Redesigning a nanobody against a HigB family toxin

The starting design is a 115-residue nanobody that lies against a strand and a neighbouring helix of its target, a HigB family toxin from a Dyadobacter type II toxin-antitoxin system. All structures and outcomes here are computed, and none has been measured.

Target sequence: MFCSNNREFAHPLDRWYDQALKANWASFSDVKQTCNSVDSIGNALFVFNIGGNKCRLIARILFKKRTLYIRFIGTHKEYDKVNLSKL

Starting nanobody: QVQLQESGGGLVQAGGSLRLSCAASGSISNVYALTWYRQAPGKQREWVATMAPGDILLYASSVEGRFTLSRDNAKNTVYLQMNSLKPEDTAVYYCNLGQRGLGYWGQGTQVTVSS

Modelled complex:
């Protein structure tokens, strides 16, 4: 799907995608109920822990527009190096 | 069986705009996602954007703020409006209509962005 360059995460990312579509998220509370390993980091950015800590996904979620921008996908080591203020 | 036809590609200068169309021969409403992919020469096919069921929109970070999905249900067509085009956007663009990565593909439309 959208992770052709990160095939080791393909199955967990597909599952995350399916959950996001089915959940019809309208707020962070809805996201947390679906994905309890999600954190809000401000500026409409949310960090998902996917595949048990193997993968971090950062999305900007505009709930009123029903729009997600996939800002980062990587290992937790790669995530530790991300400058969050530049997302 | 649904057939998809992409159109709207062409040659454009950097900074310019193009609107791609993905027209379906049947209904494209509500059950299936419509996804745009692109493939540059010598590279793997790259996900660009998805219009998911319920009109949920997802975009790759490389196109955030520049590309916009929309649809015209009367024409069974999804559009990809591409603004502020860069040479890196040069690729064949494909639309895919399917569920969980299965489904129908168009033949592609070439987008070339010159510097």
């Amino acid at each position: 799907m959208f992770c052709s360059n990160n095939r080791e995460f393909a199955h967990p990312l597909d599952r995350w995608y399916d959950q996001a579509l089915k959940a019809n998220w309208a707020s962070f509370s809805d996201v947390k109920q679906t994905c309890n390993s999600v954190d809000s980091i401000g500026n409409a950015l949310f960090v998902f822990n996917i595949g048990g800590n193997k993968c971090r996904l950062i999305a900007r979620i505009l709930f009123k527009k029903r729009t997600l921008y996939i800002r980062f996908i990587g290992t937790h080591k790669e995530y530790d190096k991300v400058n969050l203020s530049k997302l | 069986q649904v057939q998809l036809q992409e159109s709207g590609g062409g040659l454009v200068q950097a900074g310019g705009s193009l609107r791609l169309s993905c027209a379906a021969s049947g209904s494209i409403s509500n059950v299936y996602a419509l996804t745009w992919y692109r493939q540059a020469p010598g590279k793997q096919r790259e996900w660009v954007a998805t219009m998911a069921p319920g009109d949920i929109l997802l975009y790759a970070s490389s196109v955030e703020g520049r590309f916009t999905l929309s649809r015209d249900n009367a024409k069974n067509t999804v559009y990809l409006q591409m603004n502020s085009l860069k040479p890196e956007d040069t690729a064949v663009y494909y639309c895919n209509l399917g569920q969980r990565g299965l489904g129908y593909w168009g033949q592609g439309t070439q987008v070339t962005v010159s510097s």

Numbering runs sequentially along each chain, with no antibody scheme. The nanobody's L57 and Y59, in CDR2, and framework S61 pair their backbone with the target strand at R66, L68 and I70. Binder A52, I56 and L58 meet the target helix around Y17 and L21. Framework W47 covers target M1, F2 and I70, while framework E64 forms salt bridges with target R60 and R71. Each step changes the parent sequence, meaning the best design so far.

1. What does G54W do in CDR2, where the glycine's backbone hydrogen-bonds to target R66? The change is predicted to be harmless but no help, and it is not kept. Tryptophan retains the backbone bond and adds no contact of its own, while binder T50 shifts from target M1 to Y17. The large ring probably finds nothing to settle against.

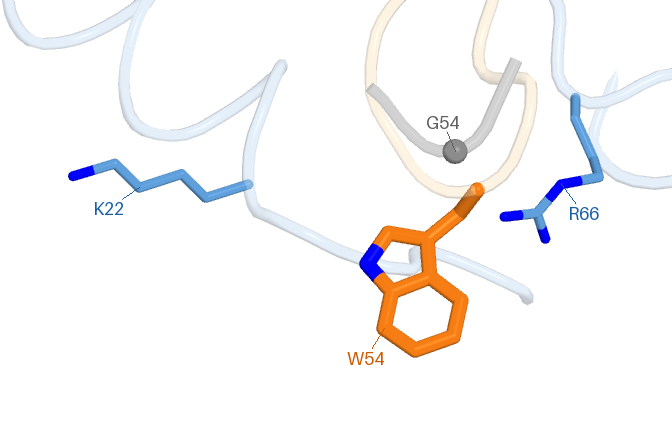
G54W near target K22 and R66, with the old side chain gray, the new one orange and target residues blue. Each close-up shows one of several predicted models, with close polar atoms joined by dashes; the text follows the consensus of the predictions, so the two can differ.

2. What if the same glycine, with its backbone bond to target R66, undergoes G54S? The result is a large predicted gain, and S54 enters the parent sequence. Serine keeps that bond and adds one from its hydroxyl to the backbone of target L21, plausibly tying CDR2 to the helix. Binder T50 also engages target Y17 and L21, though its bond to Y17 appears in step 1 without benefit.

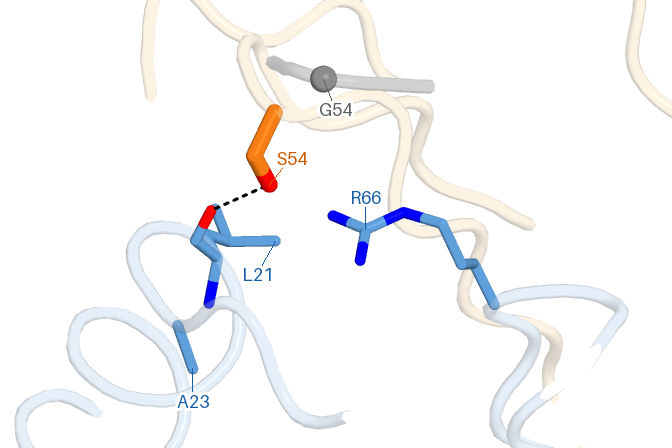
G54S with target L21, A23 and R66.

3. How does L58V fare, given that this CDR2 leucine rests against target Y17 and L21? It ranks worse, so leucine stays. Valine touches L68 and I70 on the target strand instead. Its shorter side chain seems unable to reach the hydrophobic face of the helix.

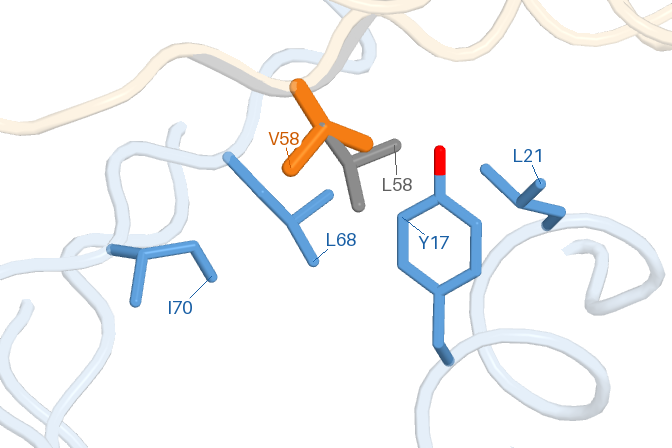
L58V with target Y17, L21, L68 and I70.

4. What follows from Y59R, at a tyrosine that lies over target T67 and Y69 and pairs its backbone with L68 and I70? The modelled interface deteriorates sharply, and the change is dropped. Arginine preserves the pairing and hydrogen-bonds to target T67 and Y69, but binder S54 loses its bond to L21 and binder E64 sits less closely against R71. The new polar contacts apparently cannot replace an aromatic ring lying across the strand.

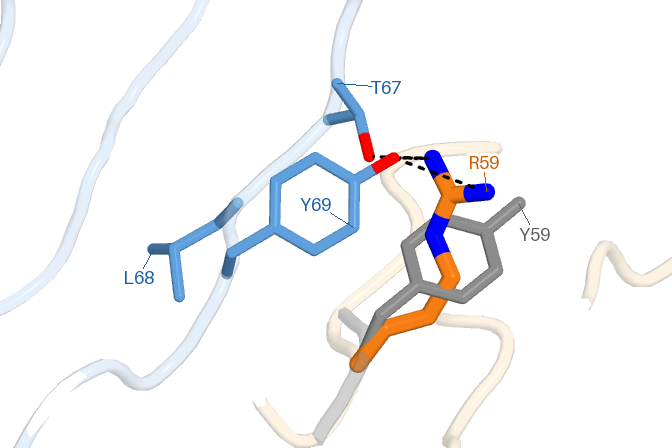
Y59R with target T67, L68 and Y69.

5. Does L57V matter, when the leucine touches target T67 and its backbone bonds to R66 and L68? The design ranks about the same, leaving the parent sequence as it is. Valine gives up the T67 contact but holds the backbone bonds. It is well suited to strands, and the main chain appears to do most of the work here.

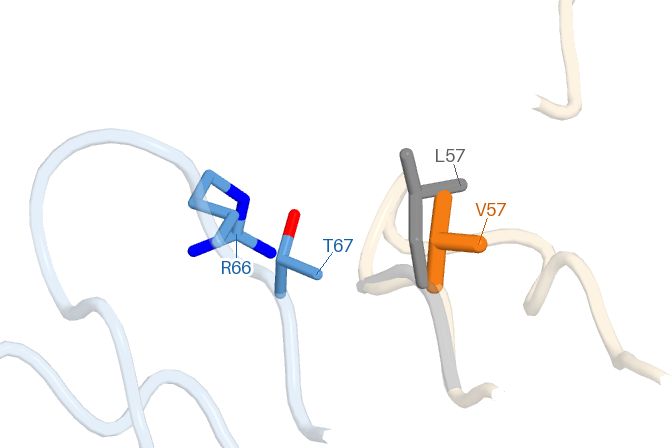
L57V with target R66 and T67.

6. What about L57P, at the same leucine beside target R66, T67 and L68? This brings a large predicted loss and is set aside. Proline still touches T67 and bonds to L68, but the backbone bond to R66 disappears, as does the bond from binder S54 to target L21. Proline has no amide hydrogen to donate, which likely explains the broken pairing.

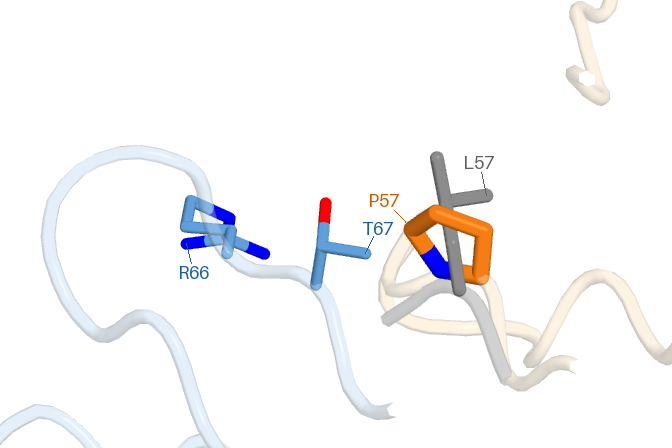
L57P with target R66 and T67.

7. How does T50F play out, where the CDR2 threonine hydrogen-bonds to target Y17 and nestles against Y17 and L21? It is predicted to be very harmful, and threonine remains. The nanobody can no longer be placed reliably on the target, so there are no new contacts to read. A bulky ring without a hydroxyl may both crowd the helix and forfeit the bond.

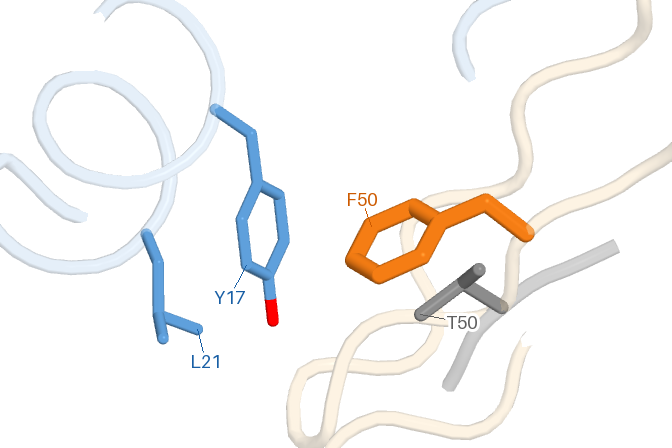
T50F with target Y17 and L21.

8. What happens with S54A, when the serine bonds to target L21 through its hydroxyl and to R66 through its backbone? The variant ranks far worse and is not kept. Alanine holds only the R66 bond, and binder T50 and L58 both lose touch with target L21. Since alanine is serine without the hydroxyl, this step supports the idea that the hydroxyl seats CDR2 against the helix.

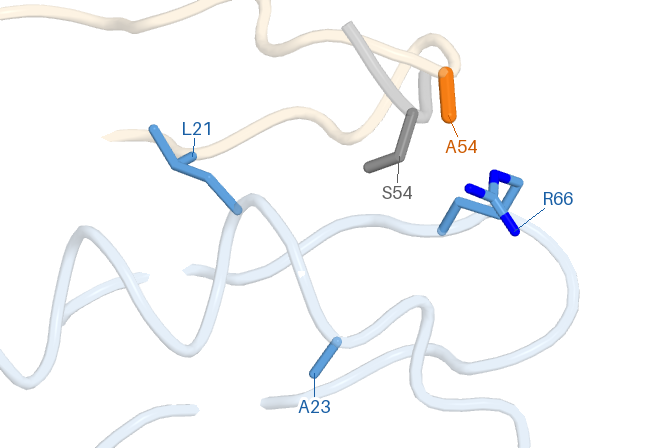
S54A with target L21, A23 and R66.

9. Where does L58F lead, starting from a leucine in contact with target Y17 and L21? The predicted effect is neutral, and the parent sequence keeps leucine. Phenylalanine spans target A20, L21 and L68, while binder T50 parts from L21 and binder L57 from T67. The ring evidently fits, with gains and losses that may roughly cancel.

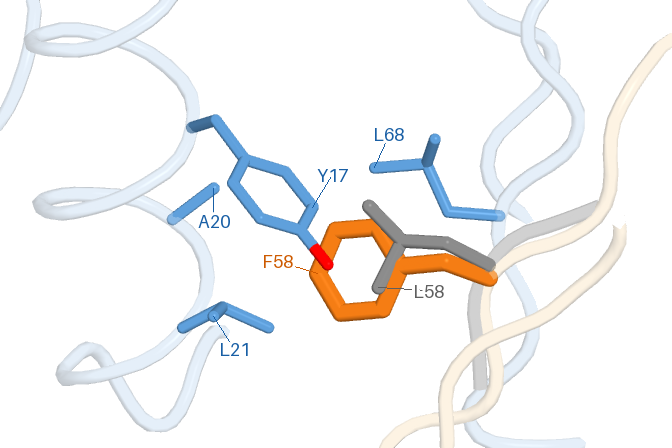
L58F with target Y17, A20, L21 and L68.

10. What do S54L, L58K and Y59Q do together? In the parent sequence the serine bonds to target L21 and R66, the leucine meets Y17 and L21, and the tyrosine lies along T67 to I70. The predicted loss is large, and all three are discarded. No dependable arrangement of the complex emerges. Removing the hydroxyl, placing a charge on a hydrophobic patch and losing the ring could each contribute, but this step cannot separate them.

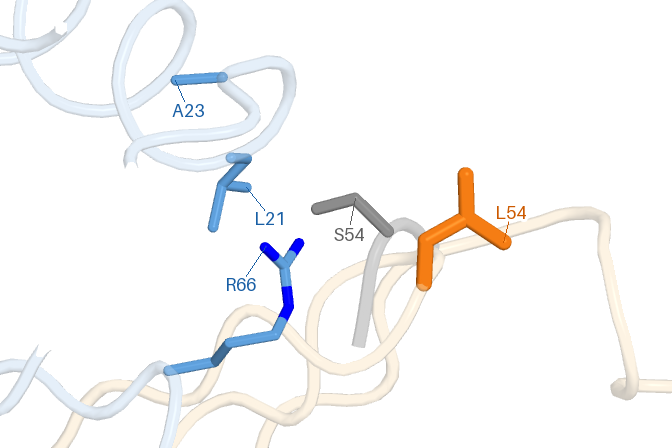
S54L, with the variant laid onto the earlier design's pose, near target L21, A23 and R66.

11. What is the effect of R100G in CDR3, where the arginine now leans on target D14 and forms salt bridges with D14 and D18? It is predicted to be harmful, so arginine stays. Glycine makes no lasting contact with the target. The likely cost is the lost charge pairing, perhaps along with a more flexible loop.

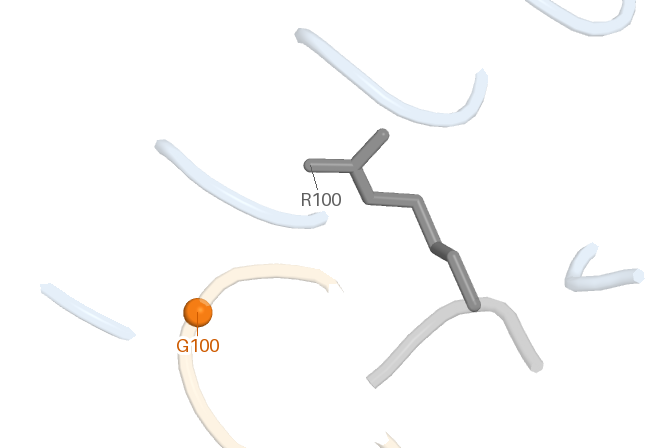
R100G, with the old binder laid onto the new pose and no target residue close enough to draw.

12. How does the design respond to Y59E, at the tyrosine covering target T67 and Y69? It ranks worse, and tyrosine is retained. Glutamate keeps the backbone pairing and the Y69 contact but leaves T67. Binder E64 also loses its salt bridge to target R60 and its close fit against Y69 and R71. The ring may help position E64, which a nearby negative charge could instead repel.

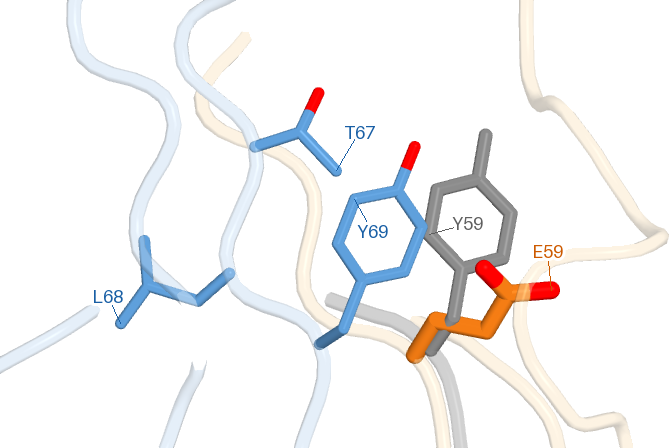
Y59E with target T67, L68 and Y69.

13. Does V31A make a difference, at a CDR1 valine with no regular contact on the target? The ranking is essentially unchanged, and the parent sequence stands. Alanine does not engage the target either, although binder R45 regains a backbone bond to target S4. The position seems to lie outside the working interface.

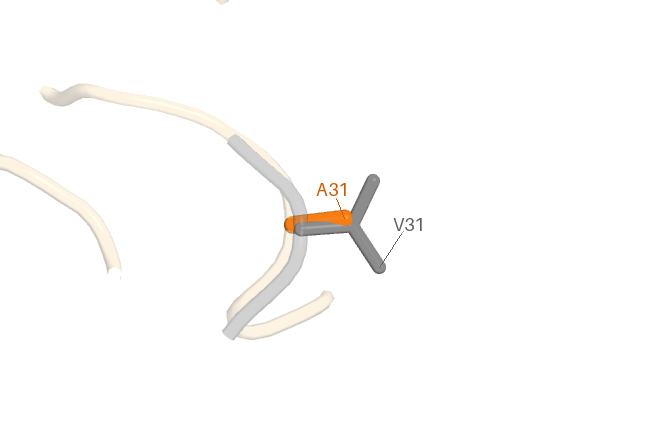
V31A, with no target residue close enough to draw.

14. What comes of combining L57E, L58Y and Q99S? Beforehand, L57 pairs with the target strand and touches T67, L58 meets target Y17 and L21, and Q99 in CDR3 only grazes target D18. The modelled interface deteriorates greatly, and none of the changes is kept. E57 holds the pairing but leaves T67, Y58 contacts target A20, L21 and L68 and bonds to the A20 backbone, and S99 bonds to D18. Binder S54 switches its hydroxyl bond from target L21 to A23. Burying polar groups may cost more than the new bonds return, but no single change can be blamed.

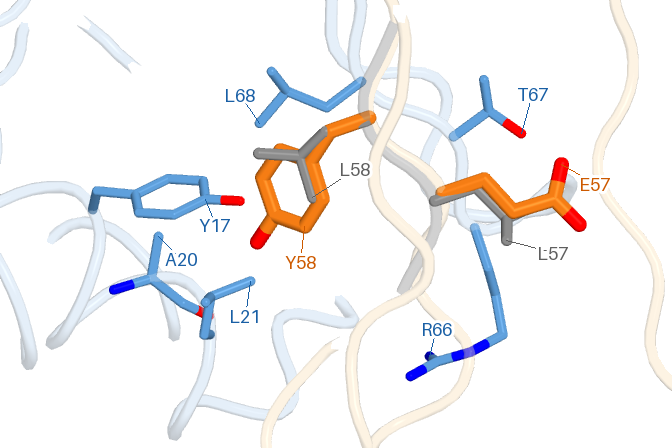
L58Y and L57E with target Y17, A20, L21, R66, T67 and L68.

15. What does I56F do, where the CDR2 isoleucine sits against target A23 and R66? The modelled interface improves, and F56 joins the parent sequence. The ring keeps R66 and reaches target W25 and L68, while binder L58 also picks up L68 and binder W47 meets Y17. The larger hydrophobic side chain probably fills the space between the target's loop and strand more fully.

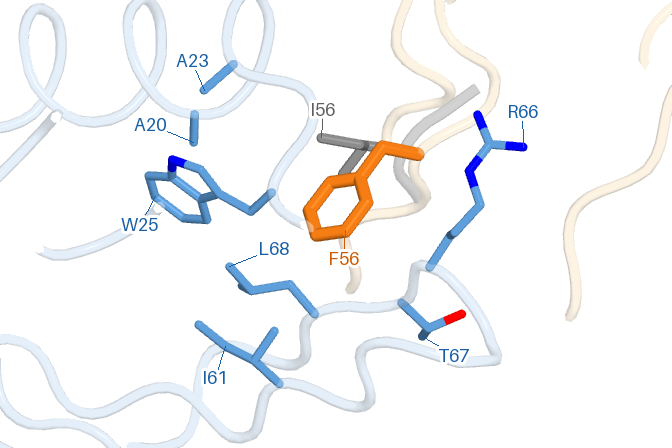
I56F with target A20, A23, W25, I61, R66, T67 and L68.

16. How do V31A, L58F and G98K fare as a set? The leucine touches target Y17, L21 and L68, while V31 and CDR3's G98 have no stable partner on the target. The combination is predicted to be helpful, and all three are carried forward. F58 covers target A20, L21 and L68, and neither A31 nor K98 makes a lasting contact. Binder Y32 now bonds to the backbone of target D18 and rests on L21 and K22, while binder Q99 loses a bond to D18 and binder R100 leaves D14. Recruiting Y32 may explain the gain. V31A and L58F are each neutral in an earlier parent sequence, but G98K is untested alone, so the credit remains shared.

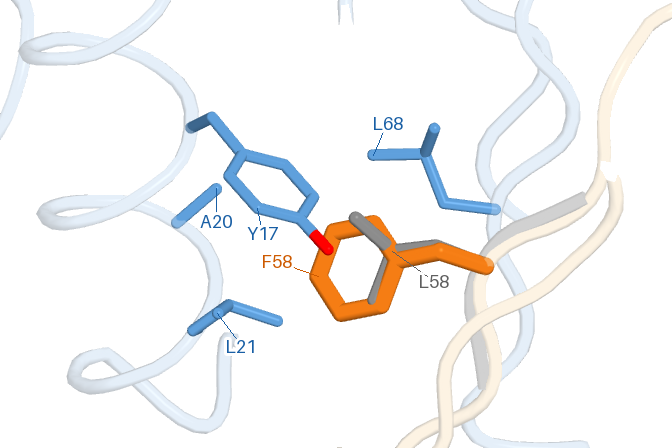
L58F with target Y17, A20, L21 and L68.

17. What happens with F58T, at the ring spanning target A20, L21 and L68? A large predicted loss follows, so phenylalanine stays. Threonine hydrogen-bonds to target Y17 and touches Y17 and L68, but leaves A20 and L21, and binder F56 slips away from target N24 and W25. As with valine in step 3, a short branched side chain seems unable to cover this patch.

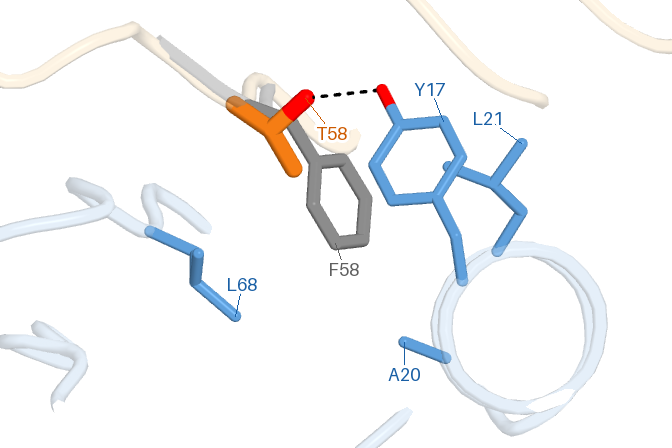
F58T with target Y17, A20, L21 and L68.

18. How does F56M compare, when the phenylalanine now contacts target N24, W25, R66, T67 and L68? It ranks about level with the parent sequence, which keeps F56. Methionine touches only R66 and L68. A long, flexible hydrophobic chain appears sufficient, suggesting that the contacts with the target loop are dispensable.

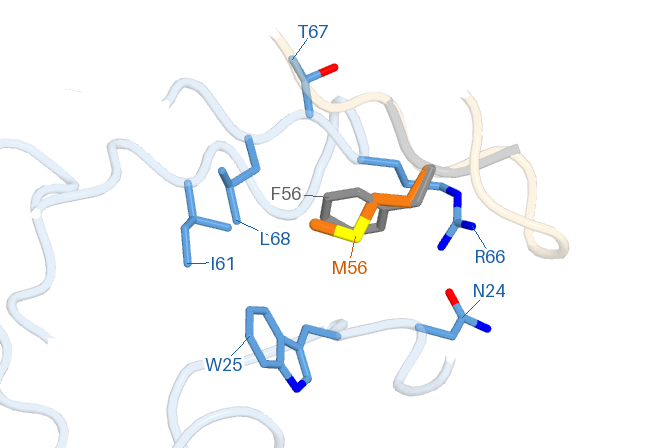
F56M with target N24, W25, I61, R66, T67 and L68.

19. What about F56L, at the same ring between target N24 and W25 and the strand from R66 to L68? It ranks far worse and is not adopted. Leucine touches R66 and T67 but misses L68. Phenylalanine and methionine both reach L68, whereas isoleucine and leucine do not, so reach may matter more than hydrophobic character alone.

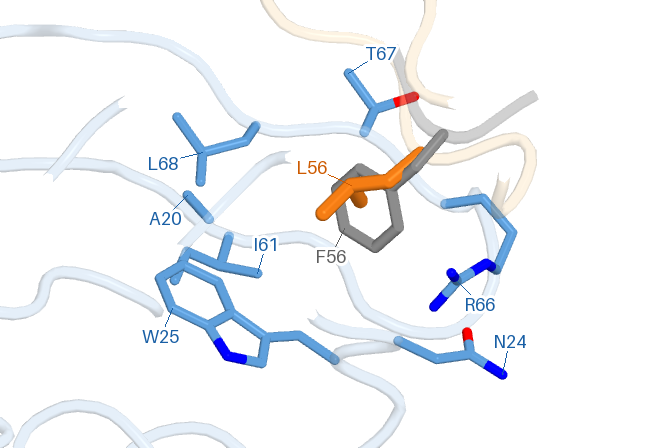
F56L with target A20, N24, W25, I61, R66, T67 and L68.

The best design overall comes from step 16 and carries V31A, G54S, I56F, L58F and G98K. It ranks far better than the start, and its interface is predicted with confidence.

Final nanobody: QVQLQESGGGLVQAGGSLRLSCAASGSISNAYALTWYRQAPGKQREWVATMAPSDFLFYASSVEGRFTLSRDNAKNTVYLQMNSLKPEDTAVYYCNLKQRGLGYWGQGTQVTVSS

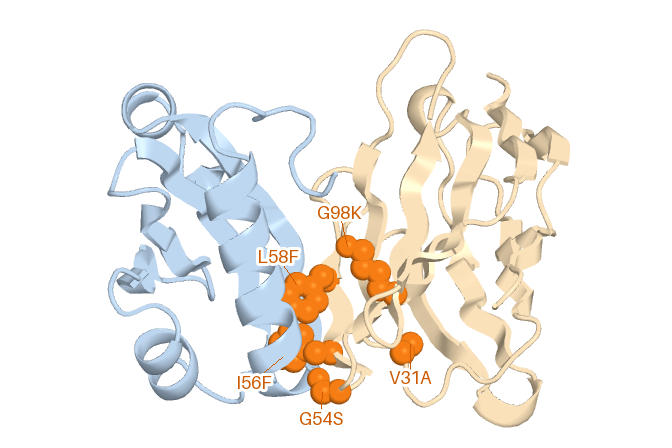
The whole final complex, with the target pale blue, the binder pale orange and the side chains that differ from the start as orange spheres.

The predictions favor a binder that pairs its backbone with the target strand from R66 to I70 while covering the helix around L21. Binder positions 57, 59 and 61 supply the pairing, with leucine or valine acceptable at 57 and tyrosine preferred at 59. Position 56 does best with a hydrophobic side chain that reaches target L68, such as phenylalanine or methionine, and 58 with one that reaches target L21, such as leucine or phenylalanine.

Small hydroxyl-bearing residues are favored at binder positions 50 and 54, although in the final model S54 rests against target N24 and no longer shows its bond to L21. Binder Y32, W47 and E64 complete the interface but are never varied. Arginine is preferred to glycine at 100, though its salt bridges are not among the final contacts.

The predictions argue against proline at 57, a bulky ring at 50, alanine at 54, leucine at 56, short branched residues at 58 and charged residues at 59. They also discourage trading hydrophobic coverage for extra hydrogen bonds.